Q: The starting design is a minibinder against the bacterial transcriptional repressor NrdR.

Target: MHCPICQLTDTKVIDSRLMPEGFSVRRRRKCEGCDNRFTTYEKIQIQMPAVLKHDGRRESYNREKILSGLKKASQKRPVSTEDLETLMEKVEKHMLEHFPKEVPSNVIGELTMKELLHLDPVAYTRFASFYWDYKDIEGFVSSLLKNLTASKGVEREQLQQ

Starting binder: PSPADRARIAELEAQLRRHRMRLLTLLAQIYELFQSGDESPAGRAEMKRLLDQVDETMQIAADIKAEIARLQ

A model of the two together, with the target as the first chain:
Amino acid sequence: MHCPICQLTDTKVIDSRLMPEGFSVRRRRKCEGCDNRFTTYEKIQIQMPAVLKHDGRRESYNREKILSGLKKASQKRPVSTEDLETLMEKVEKHMLEHFPKEVPSNVIGELTMKELLHLDPVAYTRFASFYWDYKDIEGFVSSLLKNLTASKGVEREQLQQ
Amino acid sequence: PSPADRARIAELEAQLRRHRMRLLTLLAQIYELFQSGDESPAGRAEMKRLLDQVDETMQIAADIKAEIARLQ
């Protein structure tokens, strides 16, 4: 860690404390060159999975790109900014739980559309039009319908036992 | 592909987009009916009608996709 005053790299940690919230470490540091003392904070960095594009390319996950599309699709709809942020948190949680290193871009689109369908069907329809070039729409519809019928089938079998 | 083929492909892609939007609209209607919990004979008949429309629309989309592939 470079000293912020003299820029020498010979700095030492002289104290460390876990902050009360439990998500950062405060470290007191001393420069051996100029005796300056300074404080650094180390925070947990949550790394989102890389996005695997249809053509095999990998790119960084871009929350703002998706959120921008959601805001555009929900113009003049009874959908608040808070609703969209909550939607994004649900999608991101699912990504971290099931795709720790990389996630196919179609999976992100499908998760987003599934949540948006629940929130506002008109915004869902508008948003879907922005993703049609990258998606097997027929496969997406078939998959969601299969999940619906499977849920009902399992519930019915349990009732008969 | 010829200029005529490119024009036909563009027309077919517009048709495909319309049918895909219909599929997404049908999915929203099915989802809403499913969440309503309507298990009456009328509700089951409506669900069957919607699912039949999905199947029909799926076939139309498949036919359009096959024609686009033939022209490319």

How does it sit?

A: Every structure and every effect on binding here comes from computation, not measurement. Residues numbered above 100 are the target's, and the others mentioned are the binder's. Binder helix 1 lays Leu24, Leu27, Ile30 and Phe34 along a hydrophobic strip running from target Ile137 to Leu148, while Tyr31 reaches Leu117 and His118. Helix 2 adds Val54 and Met58. Arg20 and Lys65 both form salt bridges with target Glu138.

Q: Is binding gained or reduced with E32I?

A: Gained, by prediction. Glu32, on helix 1, only grazes target Pro121, whereas isoleucine rests against it, and Leu27 also picks up Leu117. A nonpolar side chain probably suits the proline ring better. This becomes the incumbent, on which the next step builds.

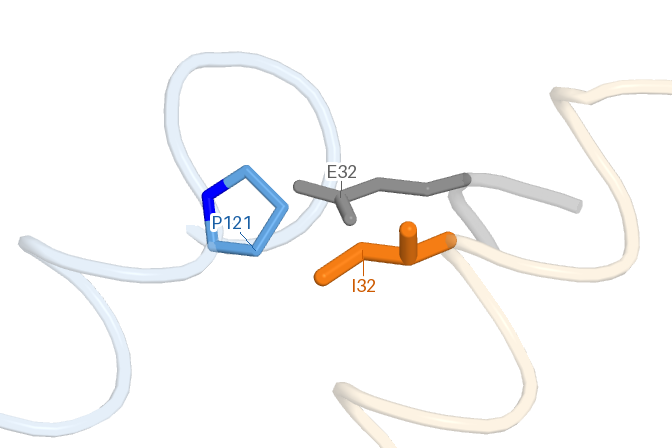
E32I beside target Pro121, with the old side chain gray, the new one orange and the target blue. Each close-up shows one of several predicted models, with close polar atoms joined by dashes; the description keeps to bonds found in a majority of the models.

Q: Is L24F better, worse or the same as the incumbent?

A: Far worse, as modelled. Leu24 nestles among target Tyr124, Trp132, Ile137 and Phe140. Phenylalanine reaches Met113 and Ala128 but loses Trp132 and the hydrogen bond from its own backbone to Tyr124. The ring may be too bulky to let the helix settle.

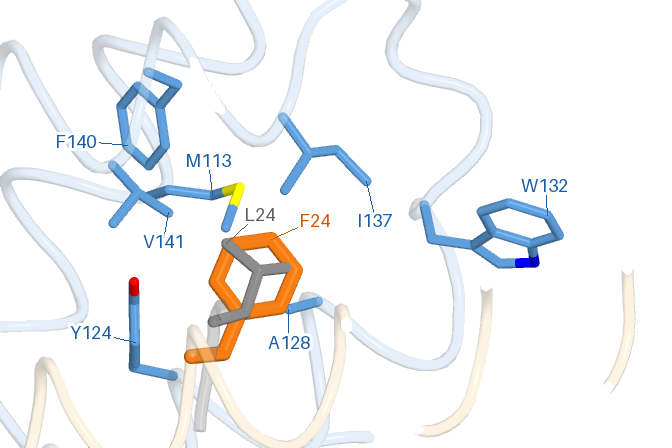
L24F among target Met113, Tyr124, Ala128, Trp132, Ile137 and Phe140.

Q: Does the binder bind better with R20Y and A28Y?

A: No, it is predicted to be far worse, and it has no reliable placement. In the incumbent, Arg20 pairs with target Glu138 and hydrogen-bonds to the Lys135 backbone, while Ala28 lies against Tyr124. Lost charge or crowding along helix 1 could be responsible.

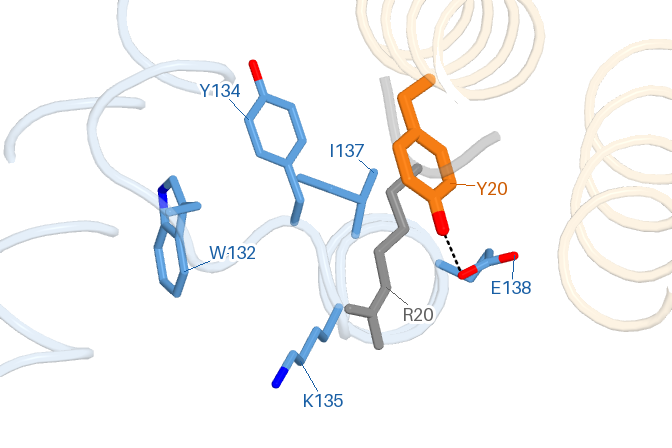
R20Y near target Lys135, Ile137 and Glu138.

Q: Up, down or flat: how do R20K, L24F, F34L and M58F affect binding?

A: Sharply down, in the prediction. The bound arrangement is too uncertain to supply new contacts. L24F is already harmful alone, but the other mutations' shares cannot be separated.

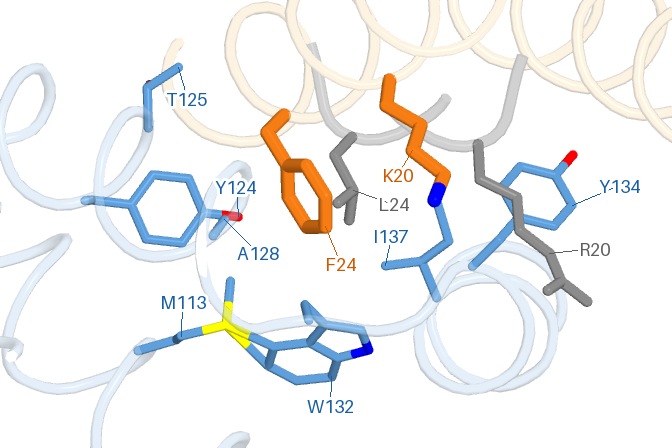
L24F and R20K near target Met113, Tyr124, Trp132 and Ile137.

Q: Is binding gained or reduced with R20A, L27E, I30V and F34L?

A: Predicted binding is greatly reduced, with no dependable fit to inspect. Alanine cannot make Arg20's salt bridge, and glutamate puts a charge where Leu27 meets target Leu117, Val141, Leu144 and Leu145. Either could be costly, as could shrinking residues 30 and 34.

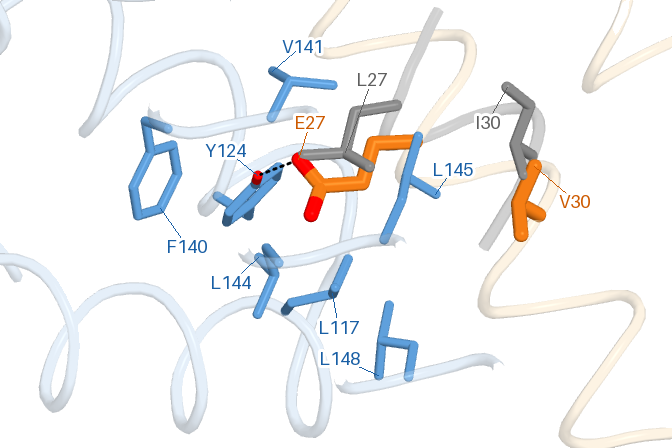
L27E and I30V near target Val141, Leu144, Leu145 and Leu148.

Q: Is M21L with M58F better, worse or the same?

A: Worse, as computed. Met21, on helix 1, rests on target Ala128 and Ser129, which leucine only brushes. Phe58 keeps methionine's contacts with Glu138 and Val141 and adds Ser142. The shorter reach at 21 looks the likelier cause, though this step does not isolate it.

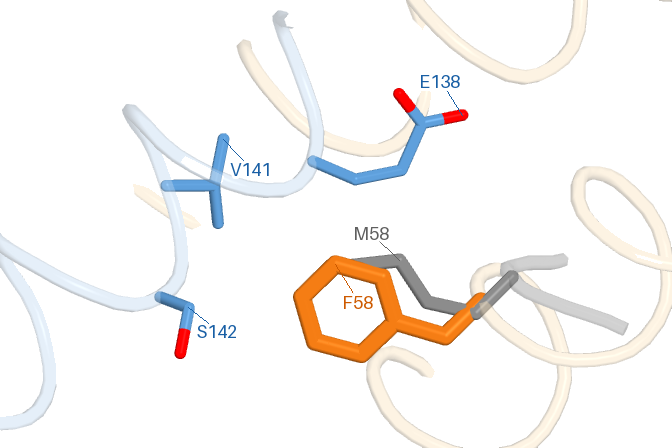
M58F beside target Glu138, Val141 and Ser142.

Q: Does the binder bind better with L27V, F34Y, L51H and M58F?

A: Yes, it is expected to, and all four enter the incumbent. Val27 stays on the strip but lets go of target Leu117, Tyr34 keeps Leu148 and Lys152, and Phe58 adds Ser142. On helix 2, His51 gives up leucine's faint touch on Leu145. Elsewhere, Leu23 gains Val141 and Lys65 loses its salt bridge. These mixed changes don't clearly explain the gain.

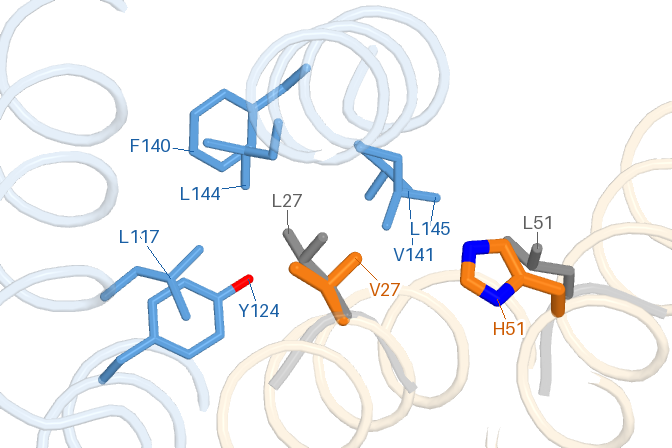
L27V and L51H near target Leu117, Val141, Leu144 and Leu145.

Q: Up, down or flat with L23V?

A: Far down, by prediction. Valine still touches target Val141, but Arg20, a turn away on helix 1, loses its packing and salt bridge with Glu138. Leucine may help hold that pair in position.

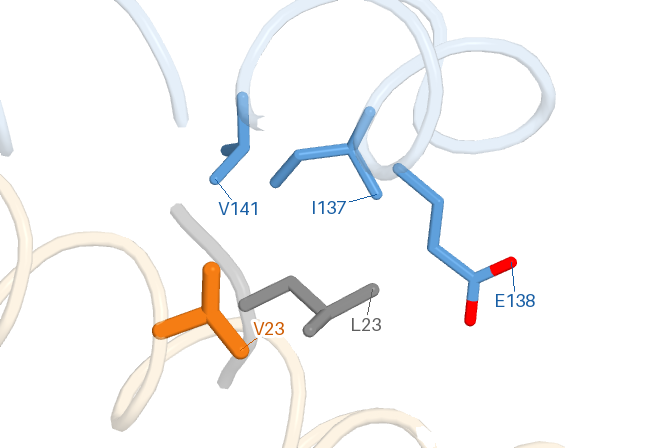
L23V beside target Ile137, Glu138 and Val141.

Q: Is binding gained or reduced with L23W?

A: Modelled binding is heavily reduced, and the binder finds no convincing position. The space Leu23 fills beside target Val141 is probably too tight for tryptophan.

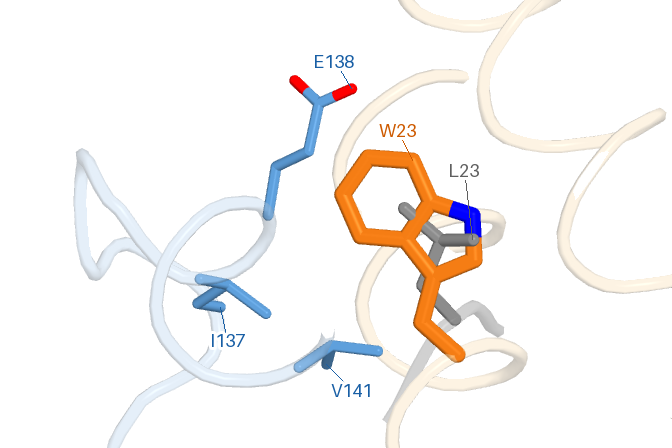
L23W with target Ile137, Glu138 and Val141.

Q: How does a variant with R20K, L24F, G43S and F58L compare with the incumbent?

A: It is computed to be much worse. Lys20 lacks arginine's salt bridge to target Glu138, although Lys65 regains one. Phe24 touches more residues but loses the hydrogen bond to Tyr124, and Leu58 drops Val141 and Ser142. Position 43, on helix 2, has no lasting contact either way.

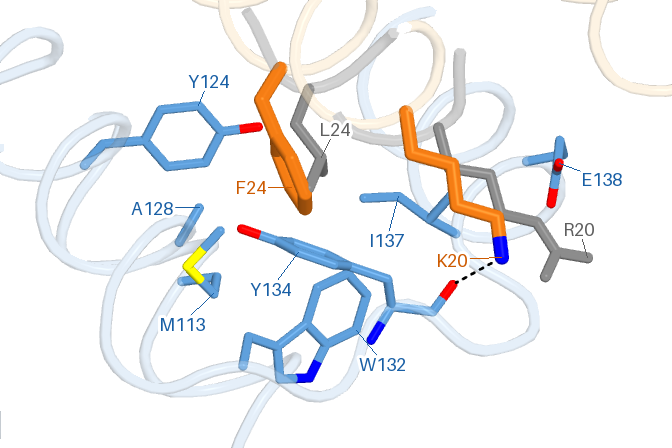
L24F and R20K among target Tyr124, Trp132, Tyr134, Ile137 and Glu138.

Q: Does the binder bind better with A28Y and E39V?

A: No, far worse in the prediction. Tyr28 meets target Leu117 and Pro121 instead of Tyr124, while Ile32 loses Pro121 and Arg20 its hydrogen bond to Lys135, which suggests crowding. Val39 also removes the binder loop's salt bridge to Lys152, so either mutation may matter.

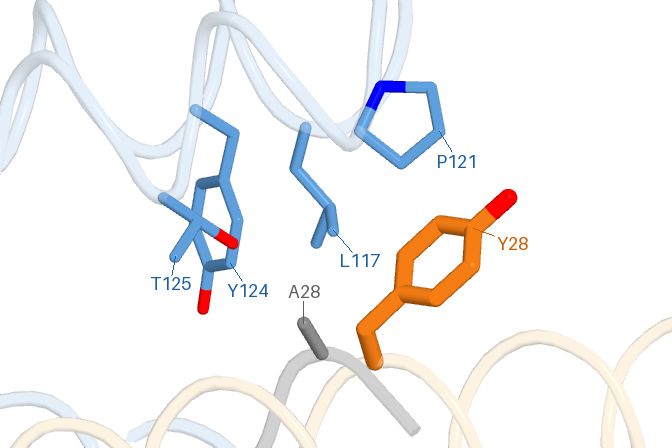
A28Y near target Leu117, Pro121, Tyr124 and Thr125.

Q: Up, down or flat with R20K alone?

A: Steeply down, as modelled. Lysine still lies against target Ile137 and Glu138 but makes neither the salt bridge nor the hydrogen bond to the Lys135 backbone. Lys65 pairs with Glu138, apparently without compensating. Arginine's longer reach and forked tip seem to matter beyond its charge.

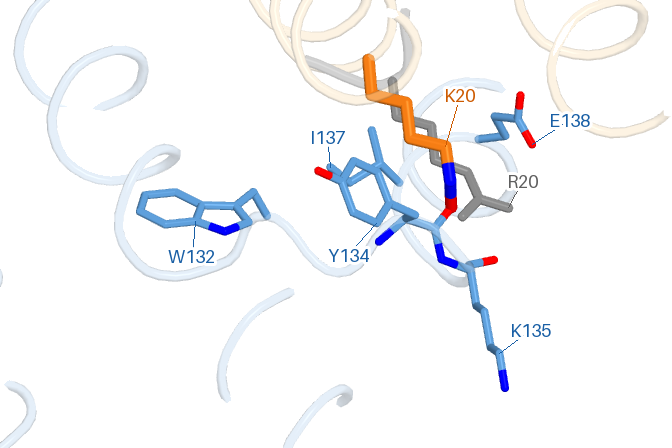
R20K near target Tyr134, Lys135, Ile137 and Glu138.

Q: Is binding gained or reduced with L24W, I32Y, Y34E and E39Y?

A: Expected binding is much reduced. Trp24 spreads across its pocket but loses the hydrogen bond to target Tyr124. Glu34 leaves Leu148 and Lys152, and Tyr39 forfeits the salt bridge to Lys152, while Tyr32 stays on Pro121. Several losses probably add up.

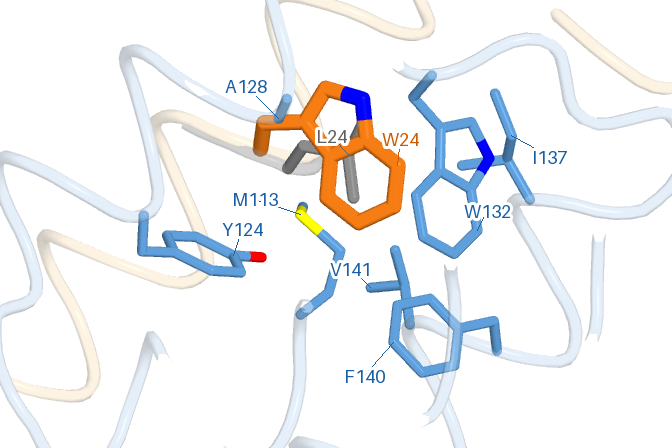
L24W among target Met113, Tyr124, Trp132, Ile137 and Phe140.

Q: Is Y34I with H51F better, worse or the same?

A: Better, by prediction, and both join the incumbent. Ile34 keeps target Leu148 and Lys152. Where His51 has no stable partner, Phe51 meets Leu145, Thr149, Arg156 and Leu159, and nearby Met47 also reaches Leu159. This broader packing from helix 2 plausibly drives the gain, though Ile34 may contribute.

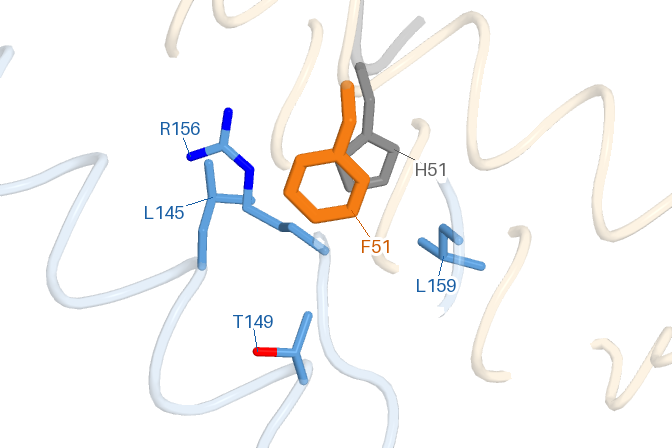
H51F beside target Leu145, Thr149, Arg156 and Leu159.

Q: Does the binder bind better with I32W and F58N?

A: No, it is modelled as far worse. Trp32 keeps target Pro121 and adds His118 and a hydrogen bond to the Leu117 backbone, but neighboring Tyr31 loses Pro121. Small, polar Asn58 leaves Val141 and scarcely reaches Glu138. Lost hydrophobic cover or crowding near Tyr31 could explain it.

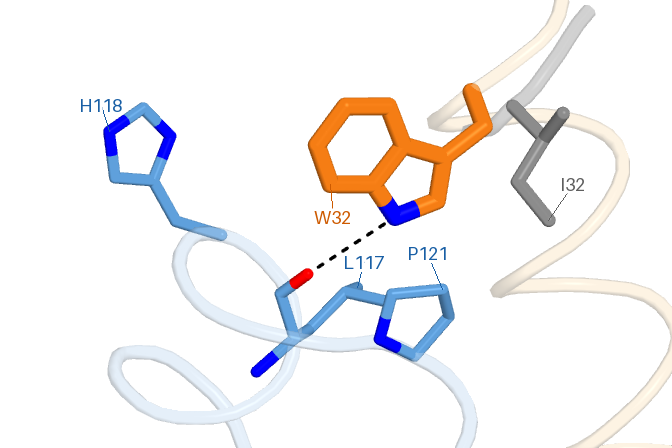
I32W beside target Leu117, His118 and Pro121.

Q: Up, down or flat with L24F on this incumbent?

A: Down, as computed. The ring adds packing with target Tyr124, Ala128 and Trp132, but the backbone hydrogen bond to Tyr124 disappears again, and Val27 loses Val141. The extra bulk seems to cost more in fit than it earns in contact.

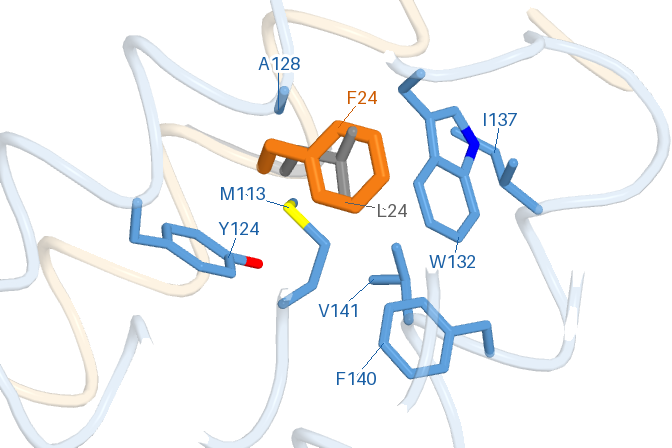
L24F among target Tyr124, Ala128, Trp132, Phe140 and Val141.

Q: Which design is best overall?

A: The incumbent carrying L27V, E32I, F34I, L51F and M58F relative to the start, which it far surpasses in predicted binding.

Its sequence: PSPADRARIAELEAQLRRHRMRLLTLVAQIYILIQSGDESPAGRAEMKRLFDQVDETFQIAADIKAEIARLQ

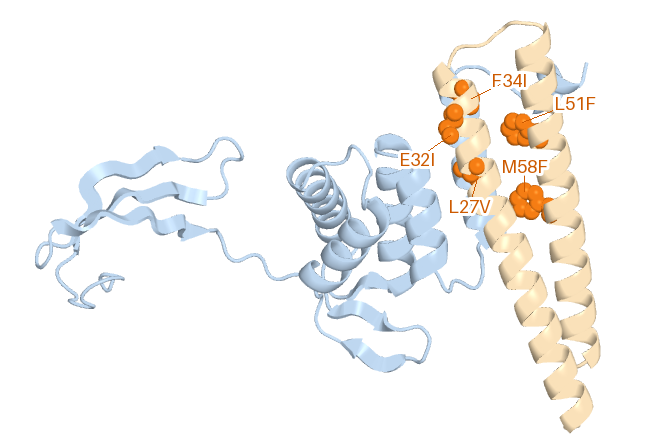
The whole final complex, with the target pale blue, the binder pale orange and the side chains that differ from the start as orange spheres.

Q: What does this target want from a binder?

A: The predictions favor a closely fitted hydrophobic face with polar anchors at its edges. On helix 1, that means arginine at 20 for target Glu138 and the Lys135 backbone, leucines at 23 and 24, and probably methionine at 21 and alanine at 28. Nonpolar side chains at 27, 30 and 34 follow the strip from Val141 to Leu148, while Tyr31 and Ile32 cover the patch around Pro121. On helix 2, the best design has phenylalanines at 51 and 58, though neither is assessed alone, and salt bridges from Asp55 to Arg156 and from Lys65 to Glu138.

The predictions disfavor replacing Arg20, even with lysine, putting valine or tryptophan at 23, and placing an aromatic ring at 24. Less certainly, since these come only in combinations, they argue against tyrosine at 28, glutamate at 27 or 34, and a small polar residue at 58.